Substitutions in a nanobody designed against a bacterial VRR-NUC domain protein

The target was a bacterial VRR-NUC domain protein.

Target sequence: MRHGPEIRERVIEAHLVMRVRAAGGVAYKFTSPARRSVPDRIVIFPRRIVFVEVKRPGGTLTLAQAREHERLRALGCDVRMIDSRVAIDRFIAEIKS

Starting nanobody, numbered sequentially along the chain: DVQLVESGGGLVQPGGSLRLSCAASGFTFSIGTMSWFRQAPGKEREFIGAILWKYGITYYAVSEKGRFTISRDNSKNTLYLQMNSLRPEDTAVYYCAANTKDRISNSENFYLYWGQGTLVTVSS

All structures and effects on binding were predicted by computation, and none was measured.

Round 1 tested Y55H in CDR2, where the nanobody's Tyr55 lay against target Leu63 and Arg67. The variant ranked about level with the starting design and was not kept. Histidine stayed against Leu63 and hydrogen-bonded to Arg67, apparently an even trade for the packing it gave up.

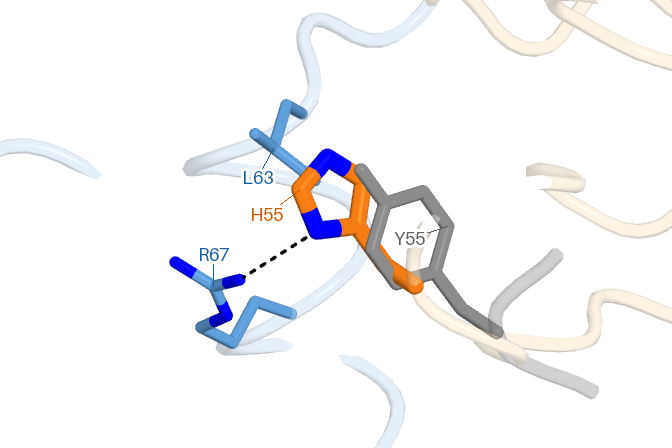
Y55H beside target Leu63 and Arg67, with the old side chain in gray, the new one in orange and target residues in blue. In every panel, a dashed line is a polar contact in that particular model; some don't hold up in repeat predictions, and the text doesn't count them.

Round 2 introduced L52F in CDR2, at a leucine that only grazed target Leu63 and Ala66. This variant scored above the start and became the best design so far. Phe52 packed against target Thr62, Leu63 and Ala66, suggesting that the ring filled space the leucine could not. Its nanobody neighbors also shifted: Tyr59 gained contact with Ala66 and Glu70, Ile57 exchanged those two for Leu63, and Tyr55 lost Arg67.

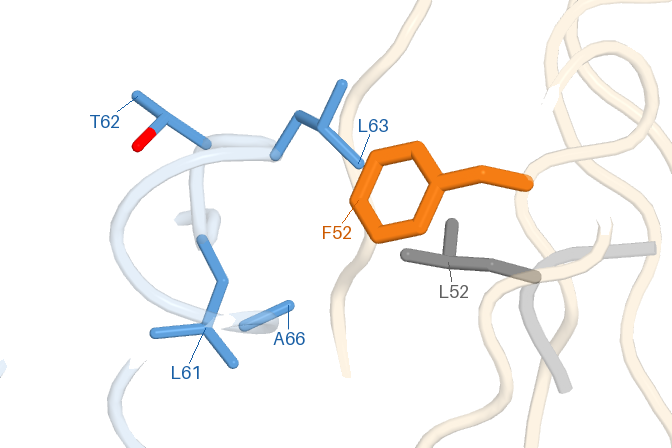
L52F with target Leu61, Thr62, Leu63 and Ala66.

In round 3, R103L replaced a CDR3 arginine that rested on target Thr60 and hydrogen-bonded to it. The ranking was essentially unchanged, so arginine stayed. Leucine lost the hydrogen bond but touched both Thr60 and Thr62, which may have compensated.

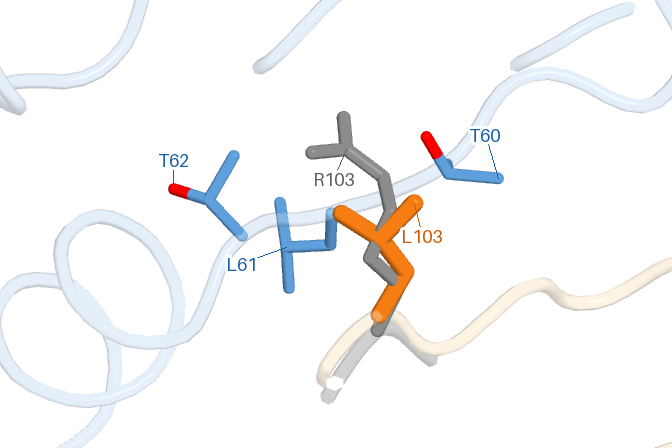
R103L with target Thr60, Leu61 and Thr62.

Round 4 made S105F in CDR3, where serine hydrogen-bonded to the backbone of target Gly59 and touched Thr60. The result was a far poorer predicted binder and was discarded. The model could not place it reliably, so no new contacts could be assigned. A bulky ring without a hydroxyl may be ill suited to a site so near the target backbone.

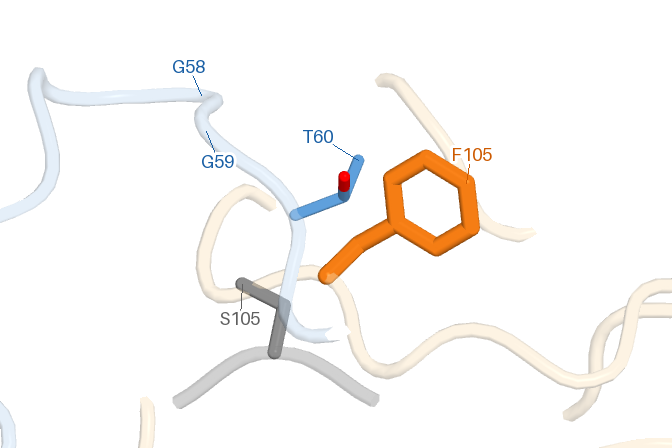
S105F with target Gly58, Gly59 and Thr60.

Round 5 examined T58S, at a CDR2 threonine in marginal contact with target Glu70. It scored on a par with the best design so far and was not adopted. Serine was just as peripheral, so the missing methyl group probably mattered little. Nanobody Arg103 gained contact with target Thr62, without evident benefit.

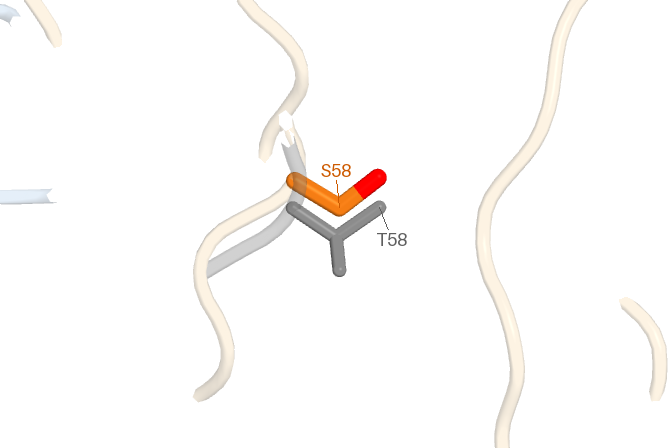
T58S, with no target residue near enough to be drawn.

In round 6, F110Y added a hydroxyl to a CDR3 ring that lay on target Thr60. By the model, the variant was about as likely to bind, and Phe110 was retained. Tyrosine kept the same contact, and its hydroxyl found no hydrogen-bond partner on the target.

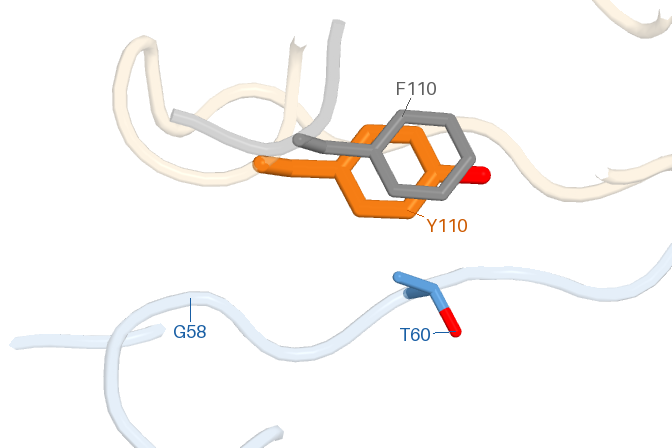
F110Y with target Gly58 and Thr60.

Round 7 tested I57F in CDR2, where isoleucine contacted the target's helical residues Leu63 and Arg67. The variant ranked higher, and the substitution was carried forward with L52F. Phe57 kept both contacts and added Ala66 and Glu70. The broader ring probably covered more of the helix face, including the nonpolar stems of its charged side chains.

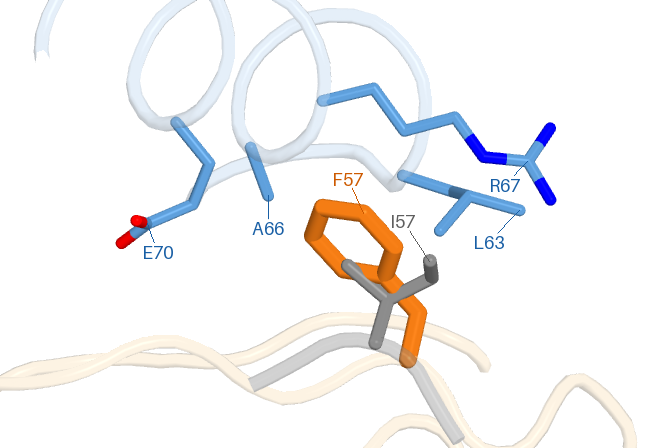
I57F with target Leu63, Ala66, Arg67 and Glu70.

Round 8 made I104L, at a CDR3 residue that packed against target Leu61 and shared a backbone-to-backbone hydrogen bond with it. The two designs ranked about equally, and isoleucine remained. Leucine preserved both interactions, as might be expected of an equally large hydrophobic side chain at a site paired through the main chain.

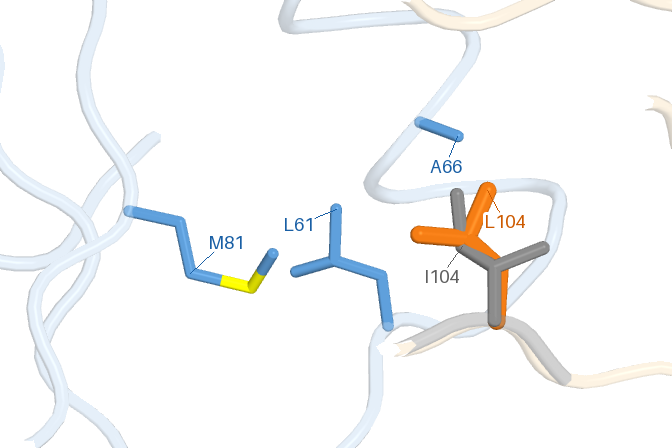
I104L with target Leu61, Ala66 and Met81.

In round 9, Y55G removed the nanobody side chain that now touched only target Leu63. The variant scored about the same as the best design so far and was not kept. Glycine made no persistent contact with the target, which suggested that the tyrosine contributed little.

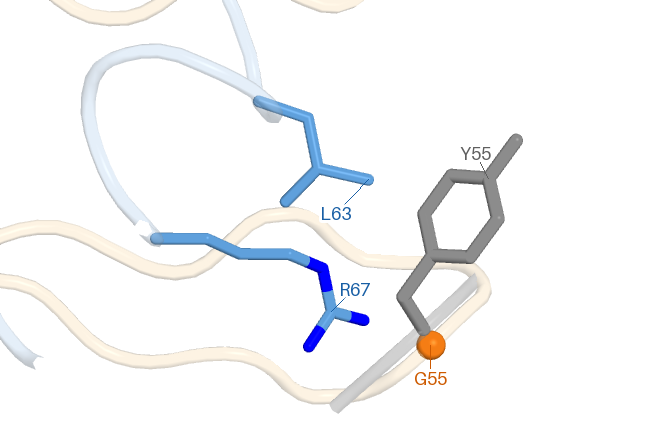
Y55G with target Leu63 and Arg67.

Round 10 used F110A to remove the nanobody ring lying on target Thr60. Predicted binding hardly changed, and Phe110 again stayed. Alanine only brushed target Gly58 and Thr60. Together with F110Y, this implied that the position was tolerant and its packing dispensable.

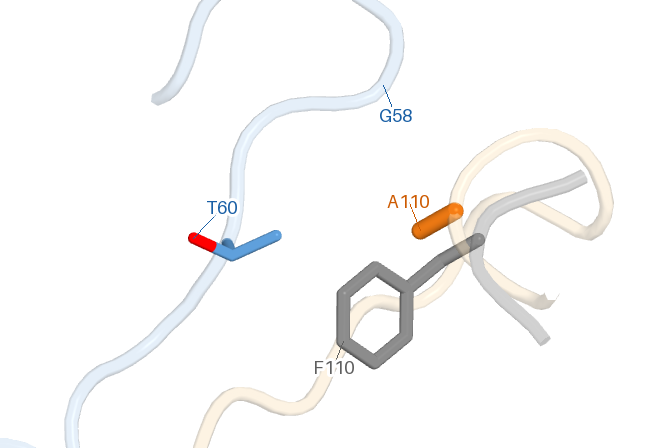
F110A with target Gly58 and Thr60.

Round 11 introduced Y59F in CDR2. Tyr59 sat among target Leu61, Ala66, His69, Glu70 and Arg73 and hydrogen-bonded to His69. The variant ranked lower and was rejected. Phenylalanine touched the same residues but could not form that bond, pointing to the hydroxyl as the useful difference.

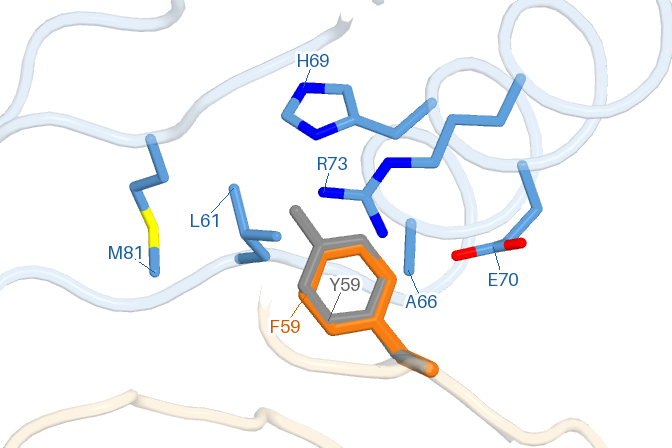
Y59F with target Leu61, Ala66, His69, Glu70, Arg73 and Met81.

Round 12 tested S105L, replacing the nanobody serine that touched target Thr60 and bonded to the Gly59 backbone. By the model, this design was far less likely to bind, and it was dropped. Leucine packed against both residues without the hydrogen bond, while nanobody Tyr59 gained one to target Arg73. Both replacements of Ser105 added bulk and removed the hydroxyl, so either change could have been responsible.

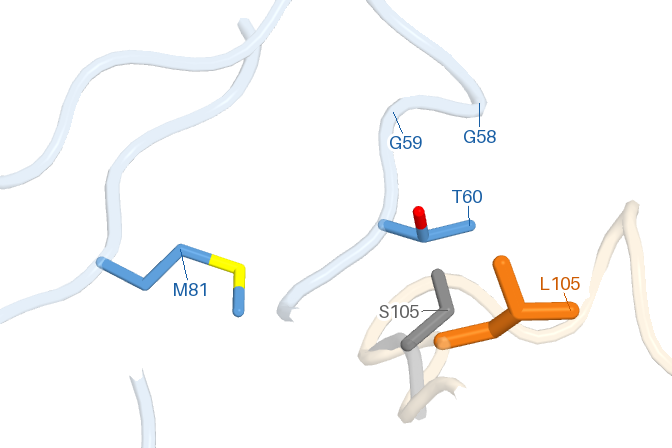
S105L with target Gly58, Gly59, Thr60 and Met81.

In round 13, Y55T put a short, branched residue in place of the nanobody tyrosine on target Leu63. It ranked neither clearly better nor worse, leaving Tyr55 in place. Threonine only skimmed target Leu63 and Arg67, further evidence that little depended on this side chain.

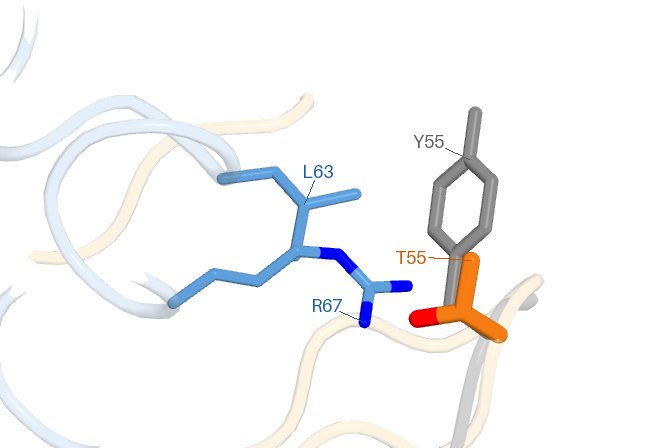
Y55T with target Leu63 and Arg67.

Round 14 made N106L in CDR3, where asparagine lay against Met81 on a target strand. The variant was a better predicted binder, and N106L joined L52F and I57F in the best design so far. Leu106 contacted both Met81 and target Asp83. A nonpolar side chain probably suited the hydrophobic methionine better than an amide, which is costly to shield from water without a hydrogen-bond partner.

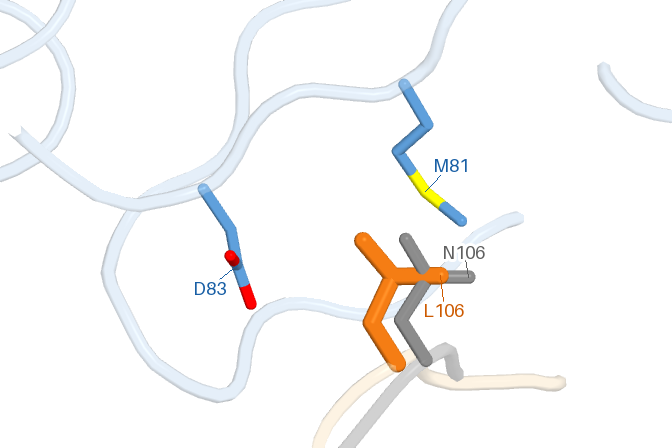
N106L with target Met81 and Asp83.

Round 15 repeated Y59F, now in the design carrying Leu106. The tyrosine still bonded to target His69 and packed against it and Leu61, Ala66, Glu70 and Arg73. The variant scored far below the best design so far and was discarded. Once more the packing survived and the hydrogen bond was lost, supporting a role for the hydroxyl. The contacts did not explain why the penalty was larger this time.

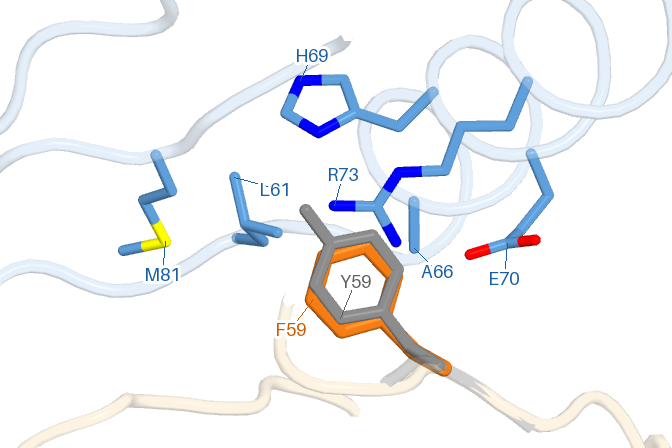
Y59F with target Leu61, Ala66, His69, Glu70, Arg73 and Met81.

Round 16 examined R103W. Nanobody Arg103 by then touched target Thr60 and Thr62 and hydrogen-bonded to Thr60. The substitution ranked worse and was not kept. Tryptophan retained only the packing against Thr60. Because leucine had earlier given up the hydrogen bond without penalty, the lost Thr62 contact or a poor fit of the rigid ring seemed the likelier cause.

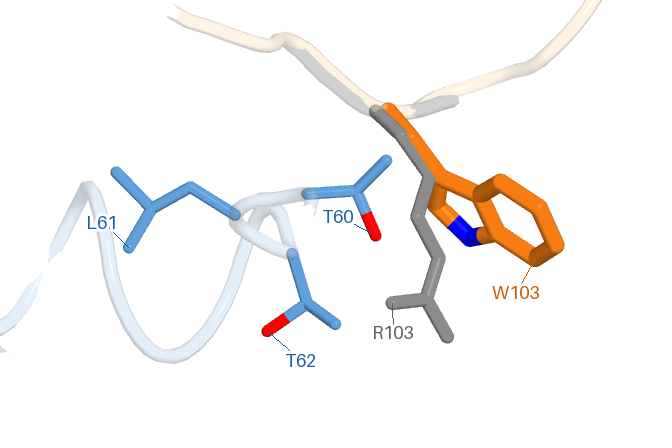
R103W with target Thr60, Leu61 and Thr62.

In round 17, F57Y added a hydroxyl to the nanobody ring covering target Leu63, Ala66, Arg67 and Glu70. The model rated this variant less likely to bind, so Phe57 was retained. Tyrosine touched the same residues, and the contacts therefore offered no explanation. One possibility was that its hydroxyl became partly buried without a partner.

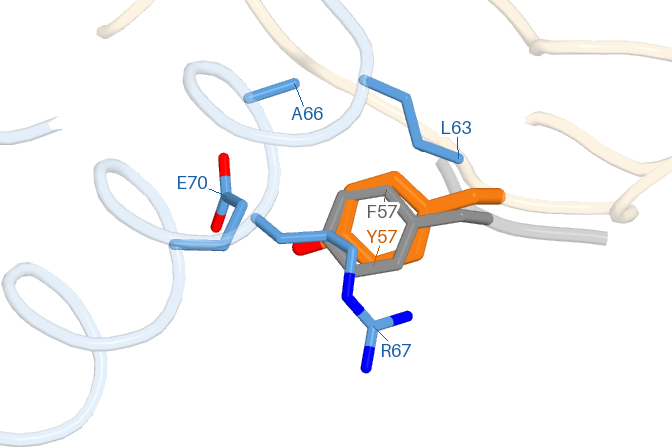
F57Y with target Leu63, Ala66, Arg67 and Glu70.

The best design overall carried L52F, I57F and N106L. It ranked far higher than the starting nanobody, and its interface was predicted with moderate confidence.

Final sequence: DVQLVESGGGLVQPGGSLRLSCAASGFTFSIGTMSWFRQAPGKEREFIGAIFWKYGFTYYAVSEKGRFTISRDNSKNTLYLQMNSLRPEDTAVYYCAANTKDRISLSENFYLYWGQGTLVTVSS

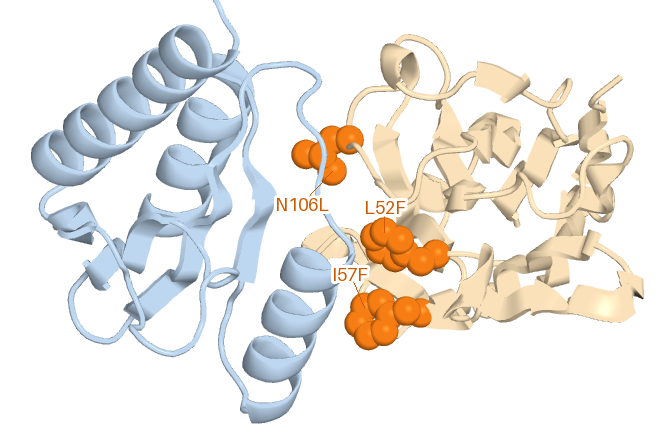
The final complex, with the target in pale blue, the nanobody in pale orange and the side chains from L52F, I57F and N106L as orange spheres.

The predictions favored a binder that covered the target's helical surface from Leu63 to Arg73 with aromatic CDR2 side chains: phenylalanine at positions 52 and 57, and tyrosine at 59, where it could hydrogen-bond to target His69. Along the target loop from Gly59 to Thr62, they favored a small hydrogen-bonding serine at CDR3 position 105. They accepted either isoleucine or leucine at 104, paired through its backbone with target Leu61, and either arginine or leucine at 103. At 106, hydrophobic leucine was preferred to asparagine against target Met81. Nanobody positions 55, 58 and 110 were indifferent to the substitutions tried. By the model, the changes to avoid were large nonpolar residues at 105, loss of the hydroxyl at 59, addition of a hydroxyl to the ring at 57, and tryptophan at 103.